# Mutating a minibinder against a DUF2958 protein

A loop methionine, flanked by an aspartate and an arginine, offers a greasy foothold among charges on the target, a DUF2958 domain-containing protein from Verrucomicrobiaceae. Elsewhere in the site, helical residues form a hydrophobic patch. All structures and binding effects described here are computed, not measured.

Target sequence: MPLIPEHLRRELVLNYRITDVAPHAEVATPDHRPEVRLFTPNANAVWLLTELNPDTNVAFGLGDLGVGSPELGYIDLDELEALAAVEGFEIEVDLEFDTMRRLSEWAERARVAGRIEDW

Starting binder sequence: DKKRKEIEKLMKKMEKEFYEDFEELSEKLGKIFKFFFHDDDFDFDDFKKDMKEIEKILDKMQIAYLLIVKLLQQL

The predicted pose of the binder on its target:
Amino acid sequence: MPLIPEHLRRELVLNYRITDVAPHAEVATPDHRPEVRLFTPNANAVWLLTELNPDTNVAFGLGDLGVGSPELGYIDLDELEALAAVEGFEIEVDLEFDTMRRLSEWAERARVAGRIEDW
Amino acid sequence: DKKRKEIEKLMKKMEKEFYEDFEELSEKLGKIFKFFFHDDDFDFDDFKKDMKEIEKILDKMQIAYLLIVKLLQQL
């Protein structure tokens, strides 16, 4: 089973296309809203994703591995899905996640708190 | 001509994913109209969720429109 449902994946890909096109139009890269929250129910990791490159399966977003250093960066979904297949390690999609906040707002709050907090 | 062809390729890639959002917008607007005309029990939580999704779709449409206009001005 894919980690990210198809309808959410499409939104991530659209955001990626917008970001990819923006420099060619001489428009500032948009500050996207996270569409997907992934979390580890048995650990302290959280990922808020805004974009997905469908050719490479590499996402972009805010990652928090539970070590006090939430960071913006690229997340290889092939690697994440492989990790989720390991017995005893679980990564789940938060199907109730819905935010109007921009990724930059999430990142700044997480920087101050030292972790991704719900708000 | 190369620039024109590159721009057309970028627009086509964006069009595919954008079209799915347009269909979703139409479906959600239709659902809202049904509530107004059918006198069904109103689900305020479902309505709020739909309105939030509509706002997100419209925000992306506005950005896509700006990108298209700016790209065309380069031609």
């Amino acid at each position: 089973m894919p980690l990210i449902p198809e309808h959410l994946r499409r939104e991530l890909v659209l955001n990626y296309r917008i970001t990819d096109v923006a420099p060619h139009a001489e428009v500032a890269t948009p500050d996207h809203r996270p569409e997907v929250r992934l979390f580890t129910p048995n650990a302290n990791a959280v990922w808020l994703l805004t974009e997905l490159n469908p050719d490479t399966n590499v996402a972009f977003g805010l990652g928090d591995l539970g070590v006090g250093s939430p960071e913006l960066g690229y997340i290889d979904l092939d690697e994440l899905e492989a990790l989720a297949a390991v017995e005893g390690f679980e990564i789940e999609v938060d199907l109730e996640f819905d935010t109007m906040r921009r990724l930059s707002e999430w990142a700044e709050r997480a920087r101050v708190a030292g972790r991704i907090e719900d708000w | 001509d190369k620039k024109r062809k590159e721009i057309e390729k970028l627009m086509k890639k964006m069009e595919k994913e954008f079209y799915e959002d347009f269909e979703e917008l139409s479906e959600k607007l239709g659902k809202i109209f049904k509530f107004f005309f059918h006198d069904d029990d109103f689900d305020f939580d479902d309505f709020k969720k739909d309105m939030k999704e509509i706002e997100k779709i419209l925000d992306k449409m506005q950005i896509a429109y700006l990108l298209i206009v700016k790209l065309l001005q380069q031609l």

The 75-residue binder meets the target with two helices. The first lies along target residues Arg10 to His24, while the second spans the patch around target Ile18 and Val21 and the loop bearing Asp98 and Met100. Each mutant is made from the current lead and compared with it, and its mutations carry forward only if it takes over as lead.

## Met14Phe

Met14Phe leaves computed binding about the same. On the first helix, methionine touches target Arg17 and Val21, and the ring also reaches Leu14 and Ile18. Wider contact alone brings no clear gain.

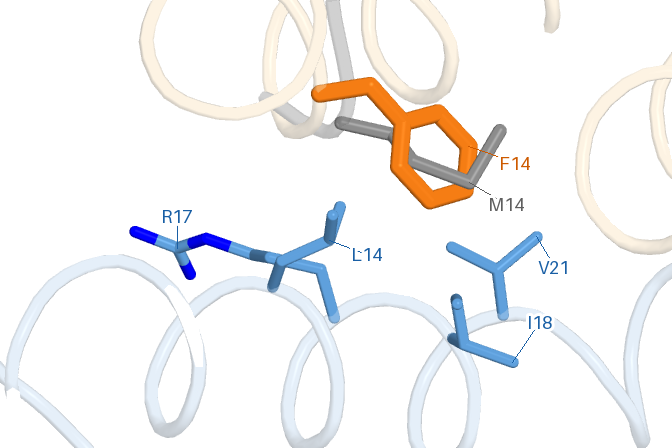
Met14Phe beside target Leu14, Arg17, Ile18 and Val21, with the old side chain gray, the new one orange and target residues blue. Here and below, any dashes link polar atoms that lie close in one sampled model; the discussion ignores those that don't recur across predictions.

## Asp21Val, Leu67Phe and Leu71Phe

This trio is predicted to destabilize the complex. Binder Asp21 lies near the like-charged target Glu11, while the two leucines cover the patch from target Ile18 to Val27. The mutant cannot be placed reliably; the rings may be too bulky, but no mutation is tested alone.

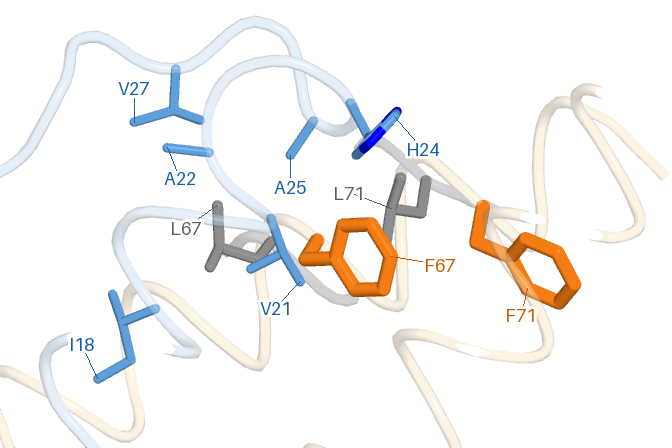
Leu67Phe and Leu71Phe with target Ile18, Val21, Ala22, His24, Ala25 and Val27.

## Glu6Gly

Glu6Gly scores below the current lead. The glutamate has no lasting target contact, yet the mutant's binding mode is uncertain. Glycine is flexible and may weaken the first helix.

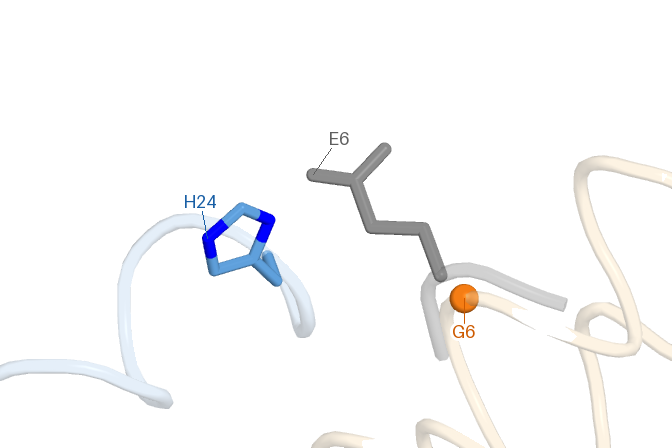
Glu6Gly with target His24.

## Ile63Ser

With Ile63Ser, predicted affinity is essentially unchanged. This second-helix position trades contact with target Pro30 for Ile18, while binder Lys13 leaves target Arg17 for a salt bridge with target Asp20. These shifts may offset one another.

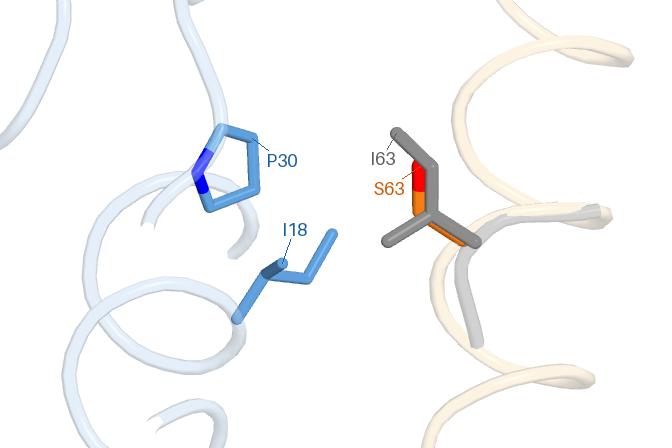
Ile63Ser with target Ile18 and Pro30.

## Leu10Trp and Lys28Arg

Together, Leu10Trp and Lys28Arg are expected to enhance affinity, and the mutant becomes the current lead. Binder Leu10 rests against target Val21 and His24; tryptophan keeps the Val21 contact and hydrogen-bonds to the backbone of target Arg17, which leucine's side chain cannot do. Position 28 makes no steady contact either way, so tryptophan is the likelier, though unproven, contributor.

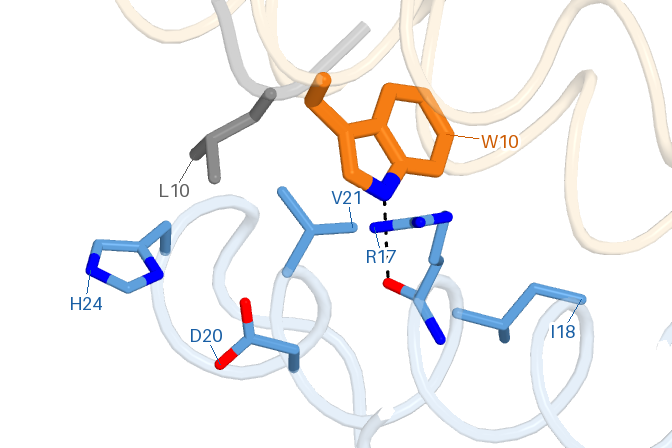
Leu10Trp with target Arg17, Ile18, Asp20, Val21 and His24.

## Lys52Glu

Computed binding goes up with Lys52Glu, which joins the current lead. Both side chains lie against target Met100, and the glutamate also puts a negative charge near target Asp98. That would normally be unfavorable, so the contacts do not explain the gain.

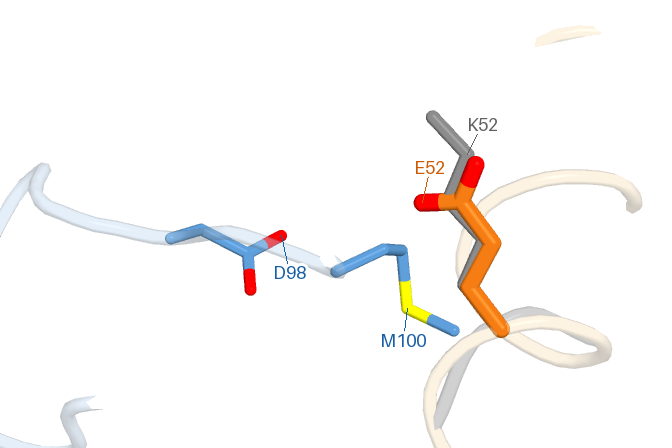
Lys52Glu with target Asp98 and Met100.

## Lys2Ala, Met14Phe and Glu27Lys

This combination scores far below the current lead. Binder Met14 now touches target Leu14, Arg17 and Ile18, positions 2 and 27 have no regular partners, and the mutant has no dependable placement. Met14Phe alone was neutral earlier, which suggests that the other mutations or the changed background matter.

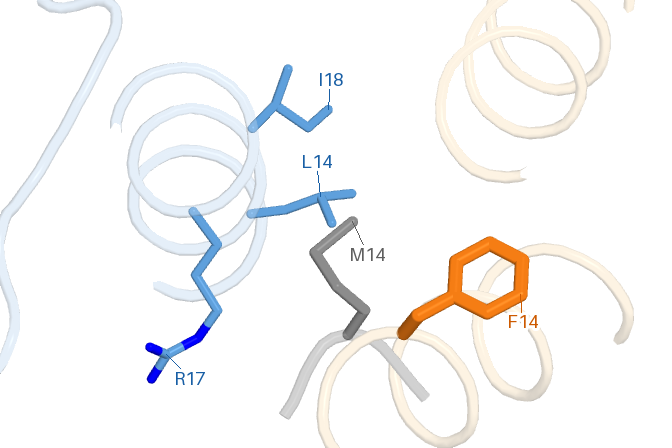
Met14Phe, laid onto the earlier design's pose, with target Leu14, Arg17 and Ile18.

## Glu17Thr, Glu20Gln and Glu52His

Replacing these three glutamates is expected to reduce affinity sharply. In the lead, binder Glu17 forms a salt bridge with target Arg17 and touches Val13 and Leu14, binder Glu20 meets target Arg10, and binder Glu52 meets target Met100. The new contacts are uncertain, but removing acids beside two arginines plausibly costs attraction.

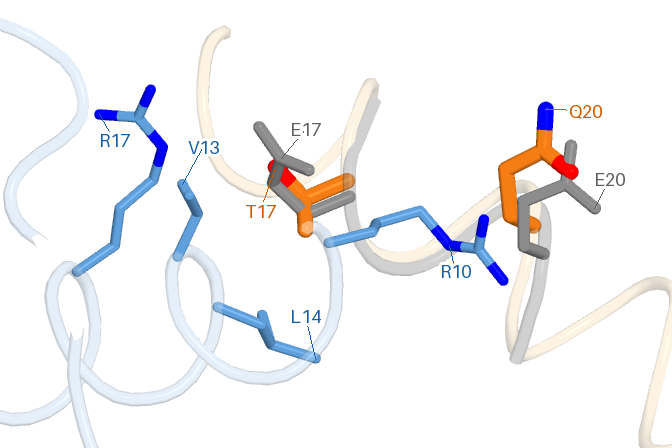
Glu17Thr and Glu20Gln with target Arg10, Val13, Leu14 and Arg17.

## Glu55Gln

Glu55Gln is predicted to destabilize the complex. Either side chain leans on target Met100, so packing does not explain the loss. Since the two are similar in shape, the negative charge may matter, perhaps through longer-range attraction to target Arg33.

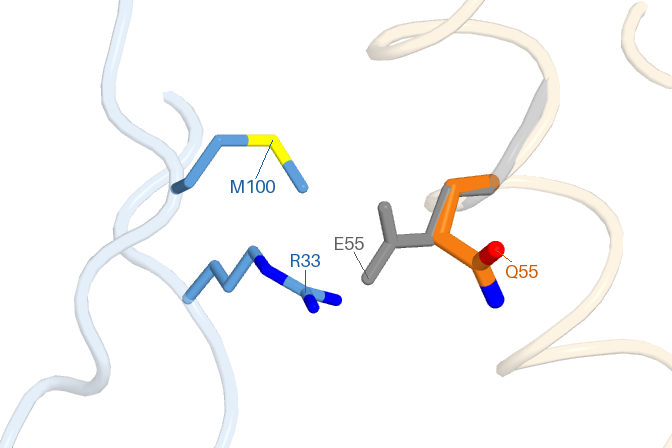
Glu55Gln with target Arg33 and Met100.

## Lys13Met, Met14Phe and Lys49Arg

This triple mutant is predicted to stabilize the complex and becomes the current lead. Binder Met13 keeps lysine's contact with target Arg17 without the charge repulsion. Binder Phe14 touches target Arg17 and Ile18 as methionine did, exchanging Leu14 for Val21. Binder Arg49 only grazes target Asp98, where lysine made a salt bridge.

Elsewhere, binder Trp10 loses its hydrogen bond but gains target His24, binder Leu67 gains target Ala25, and binder Glu17 leaves target Val13 and Leu14. Relief of repulsion at position 13 is a reasonable explanation, though no mutant isolates it.

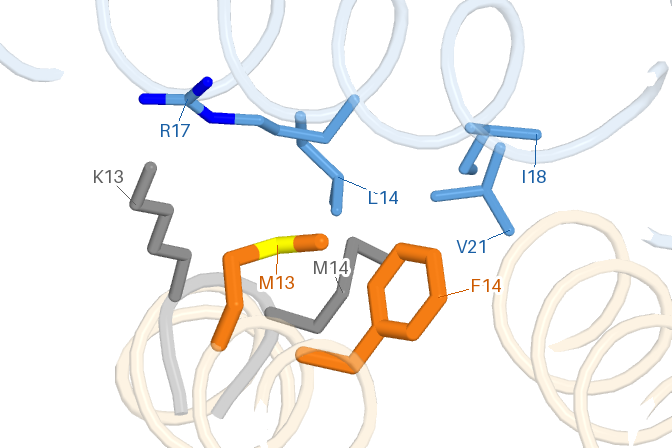
Met14Phe and Lys13Met with target Leu14, Arg17, Ile18 and Val21.

## Asp21Leu, Glu23Ala and Lys56Leu

Computed binding goes down steeply with these mutations. Binder Lys56 lies against target Arg33 and Met100, forms a salt bridge with Asp98 and hydrogen-bonds to the Thr99 backbone; leucine retains only the Arg33 contact. Position 21 swaps proximity to target Glu11 for packing against Leu14, position 23 stays off the interface, and several other contacts shift. Losing lysine's polar network probably outweighs any new packing.

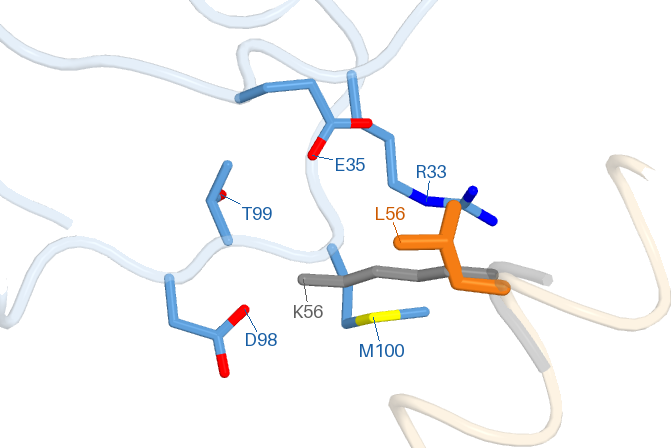
Lys56Leu with target Arg33, Glu35, Asp98, Thr99 and Met100.

## Lys3Arg and Lys56Leu

Pairing Lys3Arg with Lys56Leu is expected to reduce affinity greatly. No trustworthy bound arrangement emerges. Lys3Arg is a conservative change at a position without steady contact, so suspicion falls on the loss of binder Lys56's bonds to target Asp98 and Thr99.

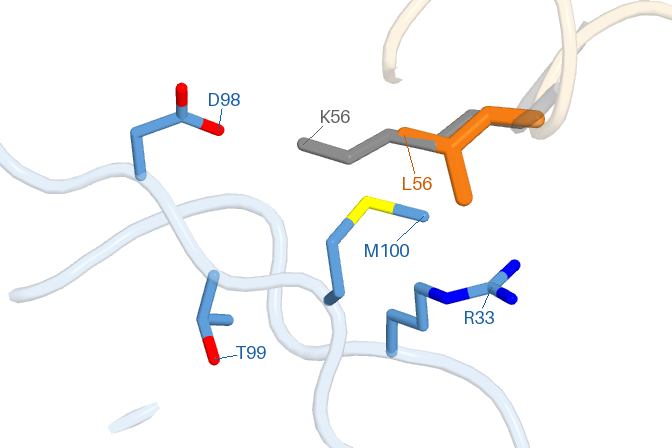
Lys56Leu, laid onto the earlier design's pose, with target Arg33, Asp98, Thr99 and Met100.

## His38Ser, Glu52Arg and Lys56Leu

This mutant scores far below the current lead, and its contacts cannot be assigned. Binder His38 sits in a loop with no steady partner. The other mutations reverse the charge at position 52 and remove the amine that holds target Asp98, and either could hurt.

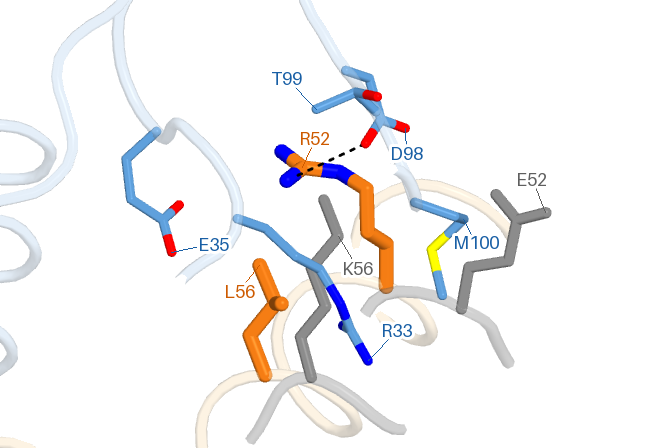
Lys56Leu and Glu52Arg with target Arg33, Glu35, Asp98, Thr99 and Met100.

## Phe36Leu and Asp46Lys

Phe36Leu with Asp46Lys is predicted to destabilize the complex severely. Neither position steadily touches the target before or after, so the interface offers no explanation. The binder's own packing or charge balance may suffer.

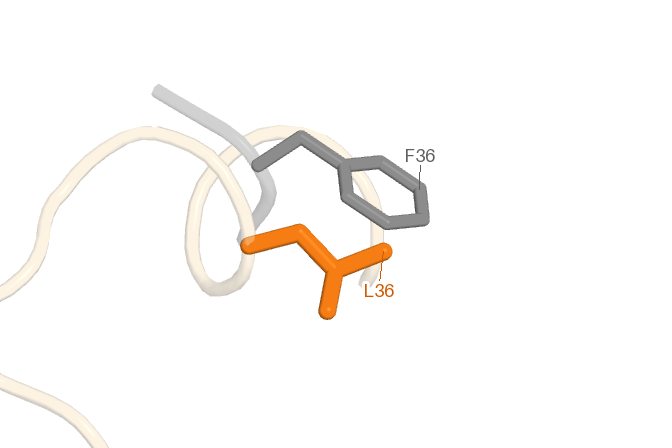
Phe36Leu, with no target residue close enough to be drawn.

## Leu29Ile, Lys56Leu and Leu72Gln

A large drop in computed binding follows these mutations, and the bound geometry is unresolved. Binder Leu29 and Leu72 make no persistent target contact, whereas Lys56 grips the target's Asp98 loop. Lys56Leu has now fared badly with four different sets of companions, which implicates it without isolating it.

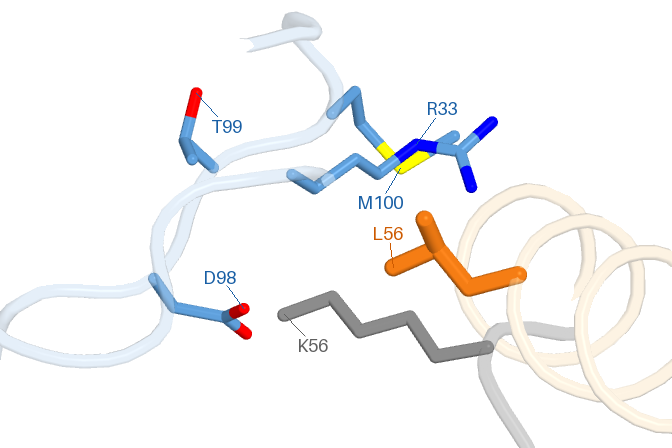
Lys56Leu with target Arg33, Asp98, Thr99 and Met100.

## Lys48Ala, Glu53Leu and Ala64Val

These three mutations are expected to reduce affinity. Position 48 remains out of contact, Leu53 removes a like charge near target Asp98 while hardly reaching it, and Val64 gains contact with target Ile18. Binder Phe14 and Leu66 also pick up target Leu14 and Val27, respectively. These seemingly helpful changes leave the loss unexplained.

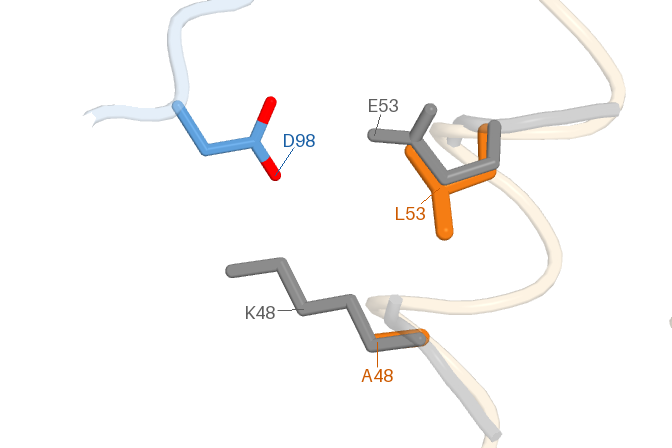
Glu53Leu and Lys48Ala with target Asp98.

## Glu20Asp, Glu55Gln and Lys56Arg

This set scores far below the current lead. Binder Asp20 adds a salt bridge to target Arg10, but binder Gln55 leaves target Met100. Binder Arg56 keeps the bridge to target Asp98, yet loses the Thr99 and Met100 contacts and brings its charge near target Arg33. Binder Asp59 also loses its bridge to target Arg102. Arginine's broader head may fit poorly here, although Glu55Gln was already unfavorable alone.

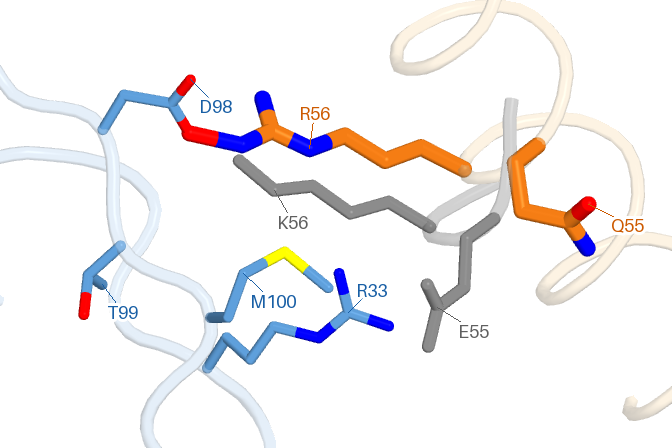
Lys56Arg and Glu55Gln with target Arg33, Asp98, Thr99 and Met100.

## Phe14Tyr, Asp21Gln and Leu71Ala

Computed binding goes down markedly for this mutant, which finds no convincing placement. Tyrosine adds a hydroxyl where binder Phe14 meets target Arg17, Ile18 and Val21, and alanine shortens the side chain covering target His24 and Ala25. Either might outweigh removing binder Asp21's charge near target Glu11.

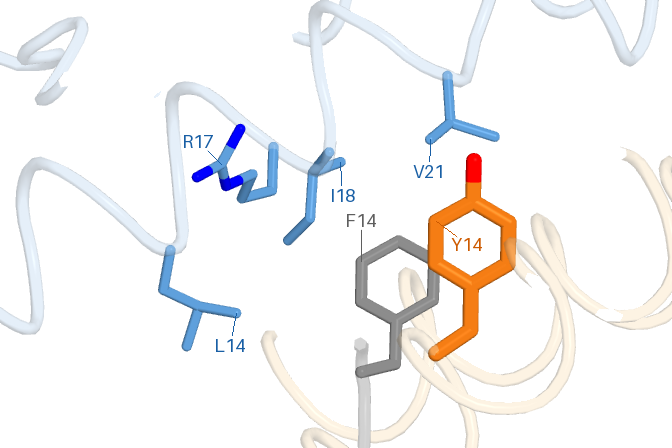
Phe14Tyr, laid onto the earlier design's pose, with target Leu14, Arg17, Ile18 and Val21.

## Glu52Asp, Glu53Asp and Leu67Lys

Together these are predicted to destabilize the complex greatly, leaving the new contacts uncertain. Binder Leu67 nestles among target Ile18, Val21, Ala22, Ala25 and Val27, where burying a charge is probably costly. The aspartates keep negative charge at positions near target Asp98, but favor a helix less than glutamates do and may contribute.

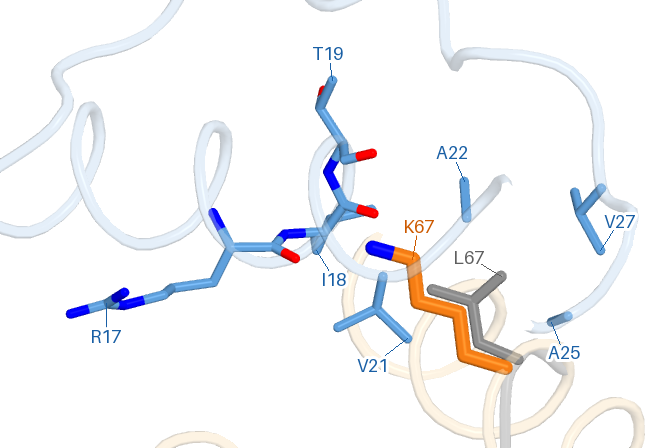
Leu67Lys, laid onto the earlier design's pose, with target residues including Ile18, Val21, Ala22, Ala25 and Val27.

## What this target wants from a binder

The best design carries Leu10Trp, Lys13Met, Met14Phe, Lys28Arg, Lys49Arg and Lys52Glu. It scores far above the start, and its interface is predicted with confidence.

Final binder sequence: DKKRKEIEKWMKMFEKEFYEDFEELSERLGKIFKFFFHDDDFDFDDFKRDMEEIEKILDKMQIAYLLIVKLLQQL

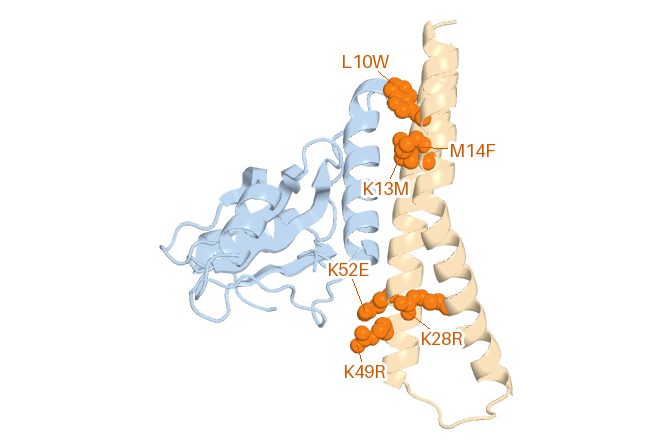
The final complex, with the target pale blue, the binder pale orange and side chains that differ from the start as orange spheres.

Over the target's hydrophobic patch, the predictions favor nonpolar binder residues: Trp10 and Phe14 on the first helix, Leu67 and Leu71 on the second, and an uncharged Met13 beside target Arg17.

Around the target's Met100 loop, they favor lysine at binder position 56 and glutamates at 52 and 55. Binder Asp59 pairs with target Arg33 and Arg102, and binder Lys60 with target Glu11 and Glu35, although neither position is tested by mutation.

The predictions disfavor glycine at binder position 6 and glutamine at 55. On the less direct evidence of combined mutations, they also disfavor leucine or arginine at 56, replacing Leu67 or Leu71, and removing the acids at 17 and 20. Extra contacts do not guarantee better computed binding, and mutations outside the interface can still lower it sharply.